The target is an HMA domain-containing protein from Bacteroidota.

Target sequence: MATLKFKTTLMCSGCVSKVQGPLDKMEGVQNWTVDTDSADKTLTVEVDNPEVGEKVTEAVKKFGFECEPA

Starting nanobody, numbered sequentially along the chain: QVQLQESGGGLEQAGDSLRLSCAASGLTDDSYAMGWFRQAPGKEREFVAYINGLSGYTYYTNSVKGRFTISRDNAKNTVYLQMNSLKPEDTAVYYCARSDKYTGGPAERLMAYWGQGTQVTVSS

Structure prediction before any mutation:
């Protein structure tokens, strides 16, 4: 189990609502949190394998949001 | 300040049904995850069920799937746990919990606010 953090542009509930379904269903993602109150809008995920981070990044970007490793 | 209060616990026979309620007071965000945990005597507190505030996605621990249903009534700021086909193994103090961030997954550490607990006892 590894913890990955990402800077994102997920600013509010509307933004998060687009990505939460994919995150809840993503193989290898055990838990996730978005802190929309932080400056970086940090997405924190706990994953089975650090390589899952690429899937997380792709899923968030698919909806037009920035997502890069913090 | 968010406060949670569970109700509906009691003594039941195996096979019976019981519905727990968790009312929130103070400002809460319906979009945050809400869940139920339980602690049997001499054991660690364990995850039971959660509901995602945005999507309504529900997740259950394996031992309660098909028997328990989590739901919510946002107009009343209340989350429910419907417990059917109760077993003696379900005997525990049941706690409701809510996060203070957008979150998914069963981890206890994701929850920011906790209720005081309500006792459920199931006899054979």
């Amino acid at each position: 189990m590894a913890t990955l953090k990402f800077k994102t542009t997920l600013m509010c509930s509307g933004c998060v609502s687009k990505v939460q379904g994919p995150l809840d269903k993503m193989e290898g993602v055990q838990n996730w949190t978005v802190d929309t109150d932080s400056a970086d809008k940090t997405l924190t995920v706990e994953v089975d394998n650090p390589e899952v981070g690429e899937k997380v990044t792709e899923a968030v970007k698919k909806f037009g949001f920035e997502c890069e490793p913090a | 300040q968010v406060q949670l209060q569970e109700s509906g616990g009691g003594l039941e026979q195996a096979g019976d049904s019981l519905r727990l309620s968790c009312a929130a007071s103070g400002l809460t965000d319906d979009s945050y995850a809400m869940g139920w945990f339980r602690q049997a005597p001499g054991k660690e507190r364990e995850f039971v069920a959660y509901i995602n505030g945005l999507s309504g996605y529900t997740y259950y621990t394996n031992s309660v799937k098909g028997r328990f249903t989590i739901s919510r009534d946002n107009a009343k700021n209340t989350v429910y746990l419907q417990m059917n086909s109760l077993k003696p193994e379900d005997t525990a103090v049941y706690y409701c919990a809510r996060s203070d961030k957008y979150t998914g997954g069963p981890a206890e550490r994701l929850m920011a606010y906790w209720g005081q607990g309500t006792q459920v006892t199931v006899s054979s």

All structures and outcomes here are computed rather than measured, with each verdict on binding drawn from a predicted interface.

## Mutant 1: G104A/G105A

Of the starting design and the G104A/G105A mutant, the better predicted binder is the starting design, by far. In the binder's CDR3, G104 makes a backbone-to-backbone hydrogen bond with target W32, and G105 grazes target Q30 and N31. With two alanines, the binder cannot be placed reliably. At least one position may need glycine's small size or backbone freedom.

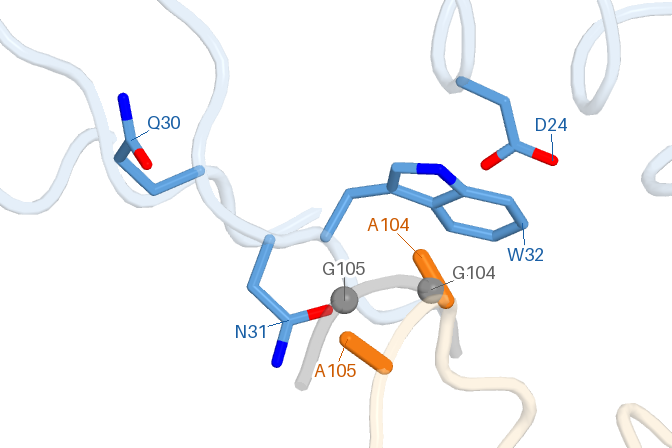
G104A/G105A near target Q30, N31 and W32, with old side chains gray, new ones orange and target residues blue. The close-ups each come from a single predicted structure, whose polar contacts are dashed; the discussion ignores those that don't recur across predictions.

## Mutant 2: T103L/G104Q

For predicted binding, T103L/G104Q is very harmful. Binder T103 originally hydrogen-bonds to target T33 and the W32 backbone, but the mutant yields no dependable complex. Both mutants so far replace G104, suggesting that a side chain there obstructs pairing with the target strand.

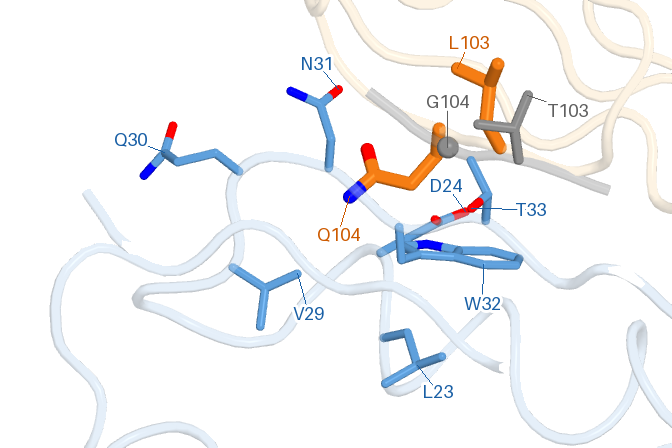
T103L/G104Q beside target N31, W32 and T33.

## Mutant 3: T103L/G105K

Against the starting design, T103L/G105K wins on predicted affinity. Binder L103 gives up threonine's hydrogen bonds and only brushes the strand. K105, however, bonds to the target Q30 backbone, rests against target N31 and bonds to it through its own backbone. Among other shifts, binder Y32 gains a hydrogen bond to target D37, while binder Y57 leaves target D24.

Since T103L is tolerated here, G104Q is the likelier cause of the previous loss. T103L and G105K both carry forward.

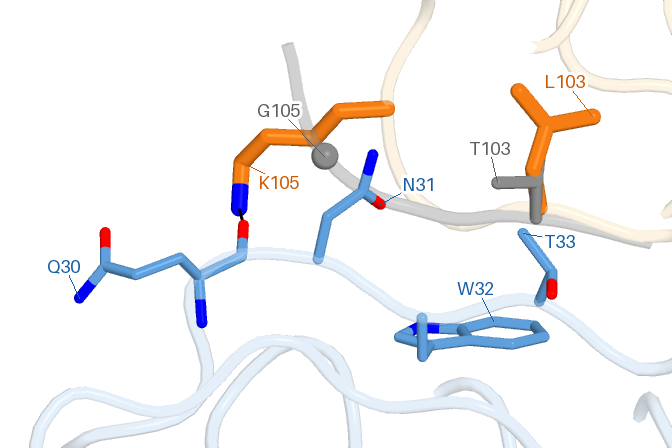
T103L/G105K along target Q30, N31, W32 and T33.

## Mutant 4: L54Q/S55M

There is reason to expect that L54Q/S55M weakens binding relative to the best design so far. In CDR2, L54 lies against S13, V16 and Q20 of the target helix. Q54 adds a hydrogen bond but reaches only S13, and M55 loses serine's light touch on Q20. A polar bond seems a poor trade for leucine's broader packing, though M55 may contribute.

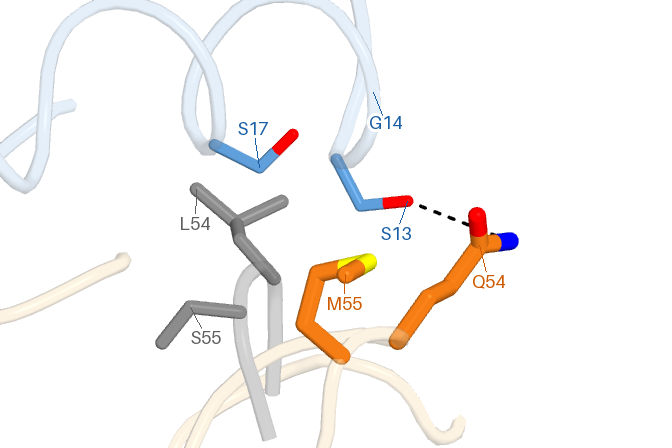
L54Q/S55M near target S13, G14 and S17, with the old binder laid onto the new pose.

## Mutant 5: S55Q/K105N

With S55Q/K105N, the binder is predicted to fall far short of the best design so far. No trustworthy placement emerges, so the new contacts are unknown. Asparagine may be too short to replace lysine's bond to the target Q30 backbone, or glutamine may fit poorly beside target Q20.

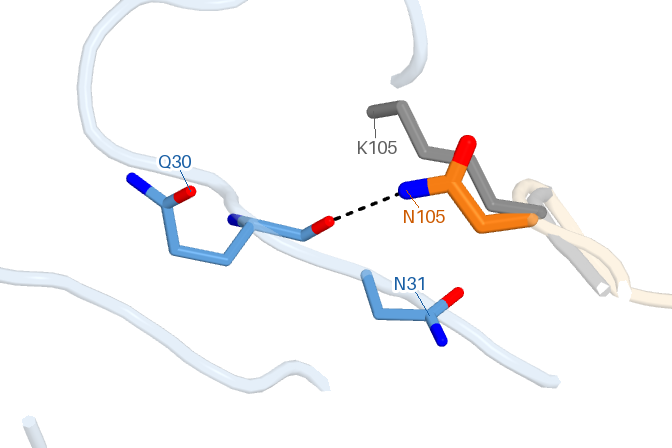
K105N beside target Q30 and N31.

## Mutant 6: Y102T/K105R

The Y102T/K105R mutant's predicted affinity drops sharply, and its binding position is uncertain. Binder Y102 normally nestles against target S13, V16 and T36 while pairing backbones with V34. Threonine probably cannot fill the space the ring occupies, although this pair does not separate that effect from arginine's.

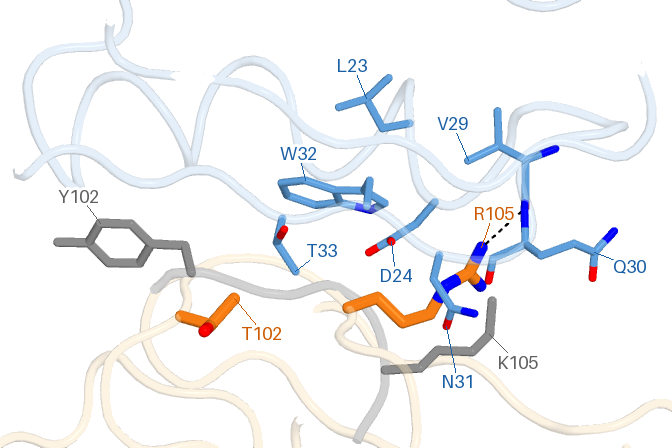
Y102T/K105R with target D24, Q30, N31 and W32.

## Mutant 7: Y32V/R109G

Between Y32V/R109G and the best design so far, the predictions favor the existing design. Binder Y32, in CDR1, loses its hydrogen bond to target D37, and R109, in CDR3, loses its salt bridge with target E46. Neither replacement keeps a lasting contact, so either missing link to an acidic residue could explain the decline.

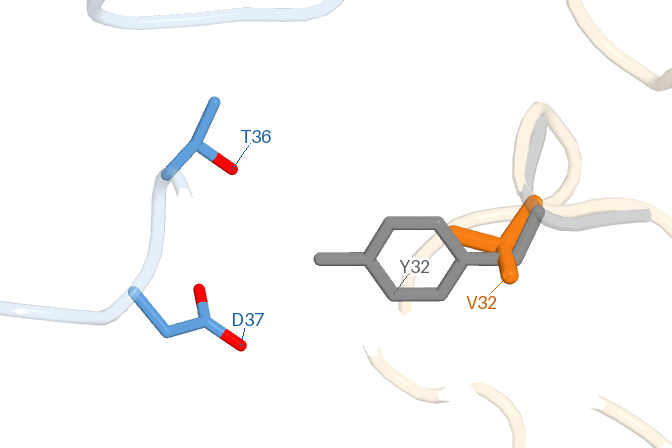
Y32V near target T36 and D37.

## Mutant 8: Y57K/K105R

For modelled binding, Y57K/K105R is beneficial. Binder R105 retains the bonds to target Q30 and N31 and adds one to the D24 backbone, while binder Y32 loses its bond to target D37. Arginine's branched tip can donate to several carbonyls, a plausible source of the gain. Position 57 in CDR2 has no stable contact before or after, though its new charge could matter. Both edits are kept, and Y102T now looks responsible for mutant 6.

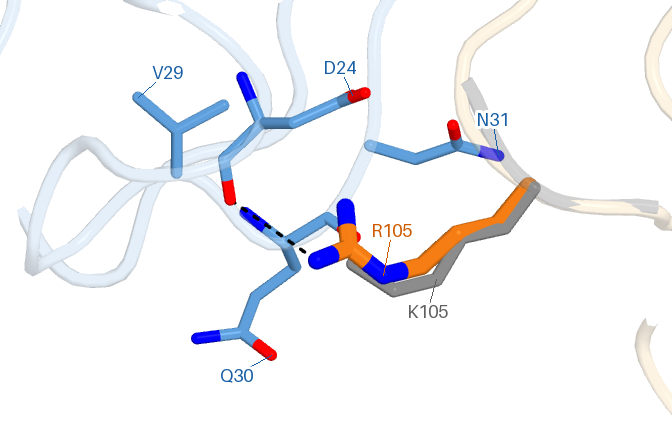
K105R among target D24, V29, Q30 and N31.

## Mutant 9: S55L/Y102T

Against the best design so far, S55L/Y102T loses heavily on predicted affinity. Again, a binder lacking the Y102 ring finds no convincing fit, consistent with a need for its packing on target S13, V16 and T36. Leucine in place of the small serine near target Q20 may add to the damage.

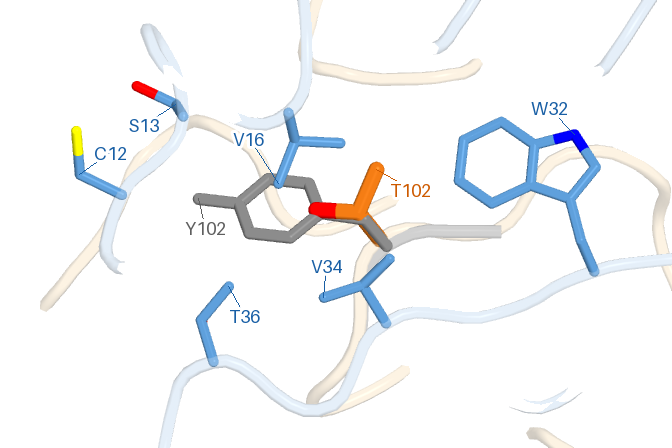
Y102T among target S13, V16, V34 and T36.

## Mutant 10: S55L/R105T

S55L/R105T is expected to make binding much weaker. Binder T105 keeps its backbone bond to target N31 but no longer reaches the D24 and Q30 backbones. L55, like serine, only skims target Q20. The lost arginine bonds are the visible explanation, and the returning bond from binder Y32 to target D37 does not compensate. Still, every enlargement of S55 so far accompanies a loss.

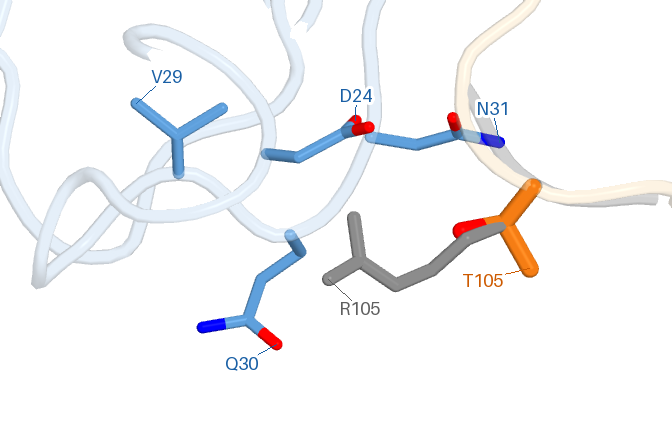
R105T facing target D24, V29, Q30 and N31.

## Mutant 11: A33S/K101L

With A33S/K101L, the binder is predicted to outperform the best design so far. Binder L101 lies against target T33 and D35 just as lysine does, and CDR1 position 33 makes no persistent contact in either form. Binder R105 even loses its bond to target D24. The contacts do not explain this gain. Both edits carry forward.

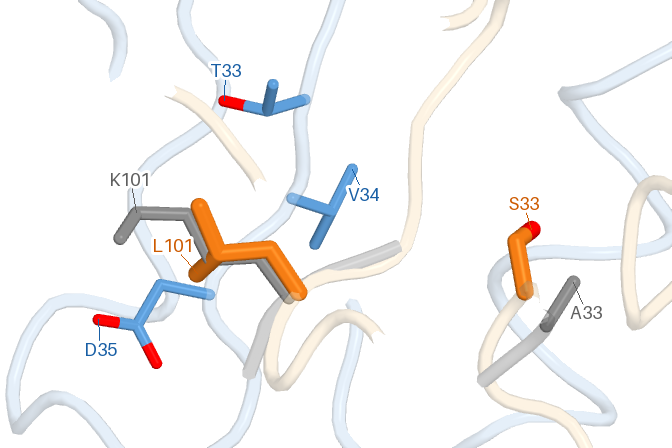
A33S/K101L with target T33, V34 and D35.

## Mutant 12: S31G/L103V

The S31G/L103V mutant's computed affinity is roughly maintained. In CDR1, G31 drops a faint contact with target S13, while binder V103, like leucine, sits only loosely against the target strand. Little changes at the interface, and the pair is not adopted.

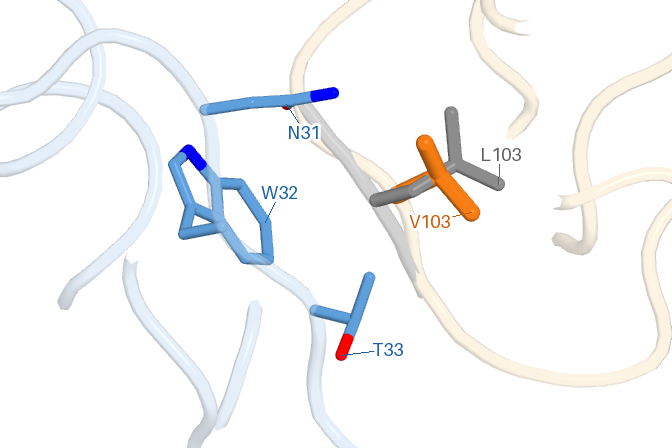
L103V beside target N31, W32 and T33.

## Mutant 13: L54K/L101E

Of L54K/L101E and the best design so far, the latter is by far the better predicted binder. The mutant has no reliable docked arrangement. Binder K54 would bring charge toward nonpolar target V16, and E101 could be repelled by target D35. Either might account for the loss.

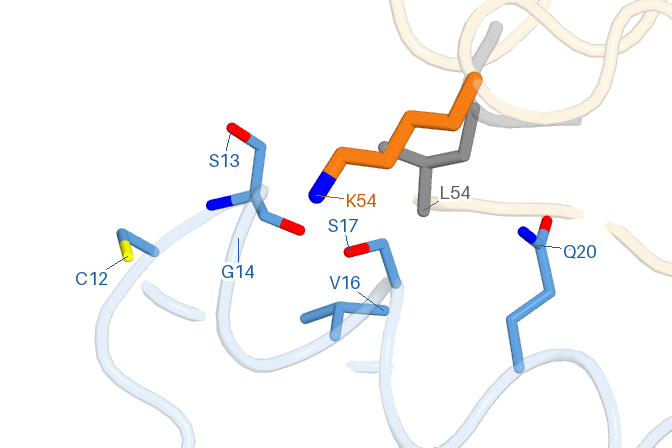
L54K near target S13, V16 and Q20, with the mutant laid onto the earlier design's pose.

## Mutant 14: S99T/L103V

S99T/L103V benefits predicted binding. Binder V103 now packs against target T33, L101 extends to target V34, and R105 adds bonds to the target D24 and V29 backbones. Position 99 has no consistent target contact as either residue. Because L103V brings no gain alongside S31G, T99 may help by shaping CDR3, alone or with valine. Both edits are kept.

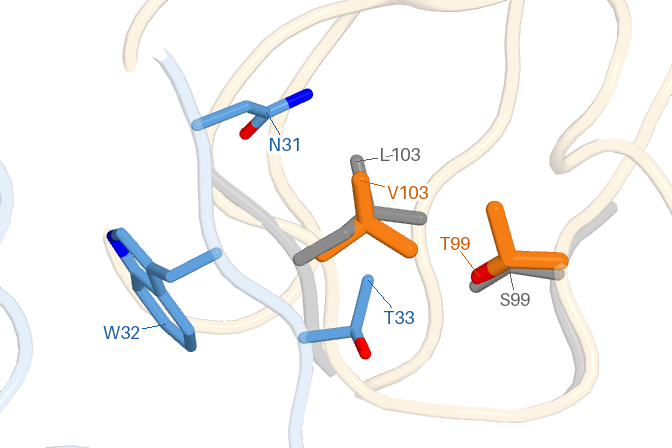
S99T/L103V with target N31, W32 and T33.

## Mutant 15: R105E/L110S

Against the best design so far, R105E/L110S loses by a wide margin on modelled affinity. Binder E105 keeps its backbone bond to target N31, but a carboxylate cannot donate hydrogen bonds to the carbonyls of target D24, V29 and Q30. Lost packing may also count: S110 in CDR3 leaves target T33, and binder L101 slips off target V34.

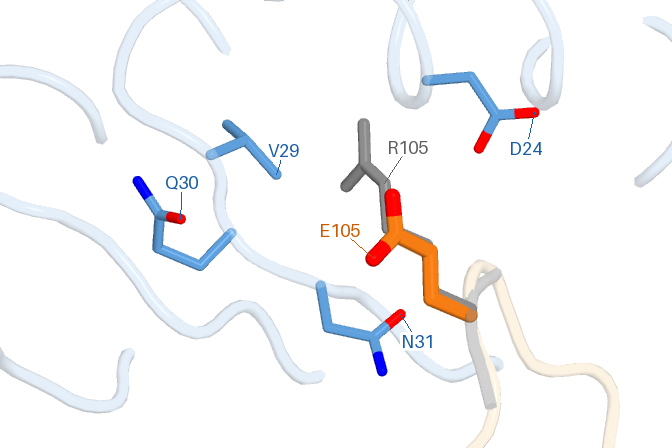
R105E near target D24, V29, Q30 and N31.

## Mutant 16: L101K/R105K

L101K/R105K is expected to leave binding about the same. Binder K101 keeps target T33 and D35 but loses V34, while K105 keeps target Q30 and N31 but loses D24 and V29. The reduced contacts do not explain the tie, which suggests that those extras are dispensable. Neither edit is kept.

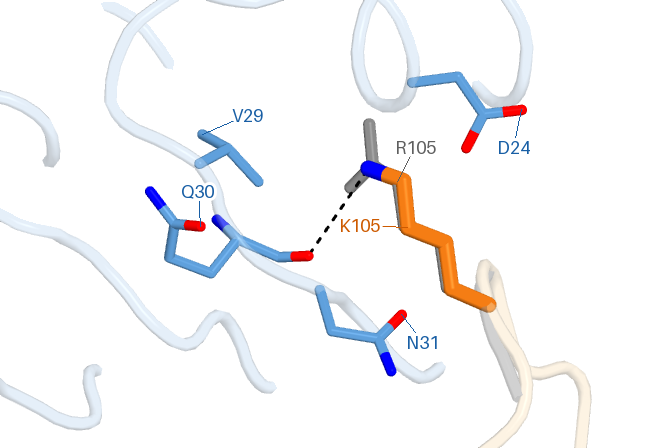
R105K beside target D24, V29, Q30 and N31.

## What the target wants

The best design overall is mutant 14, which carries A33S/Y57K/S99T/K101L/T103V/G105R and is predicted to bind far better than the start.

Final sequence: QVQLQESGGGLEQAGDSLRLSCAASGLTDDSYSMGWFRQAPGKEREFVAYINGLSGKTYYTNSVKGRFTISRDNAKNTVYLQMNSLKPEDTAVYYCARTDLYVGRPAERLMAYWGQGTQVTVSS

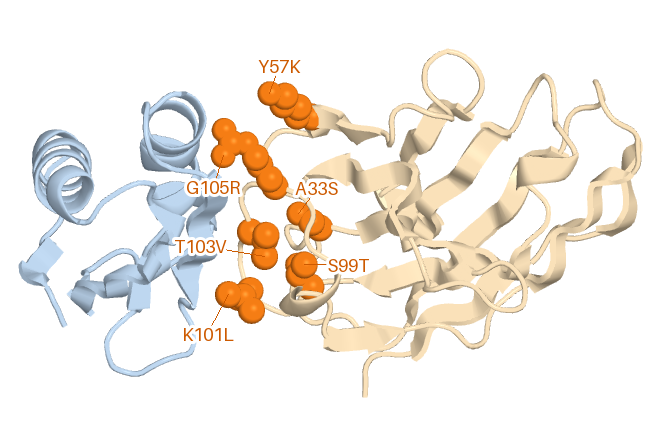
The final complex, with the target pale blue, the binder pale orange and side chains that differ from the start as orange spheres.

The predictions favor a CDR3 that pairs with the target strand, with glycine at 104 opposite target W32 and tyrosine at 102 opposite target V34, its ring reaching the helix. At binder 105 they favor a long, positive hydrogen-bond donor, arginine or lysine, for the backbone carbonyls around target Q30.

Around this core, the favored designs keep L54 against the target helix, R109 paired with target E46, and L110 on target T33. Binder 101 accepts leucine or lysine, and 103 accepts valine or leucine.

Because edits come in pairs, individual blame remains an inference. The predictions argue against any side chain at binder 104, a small residue at 102, short polar or acidic residues at 105, an acid at 101, polar or charged residues at 54, bulk at 55, and trimming 109 or 110.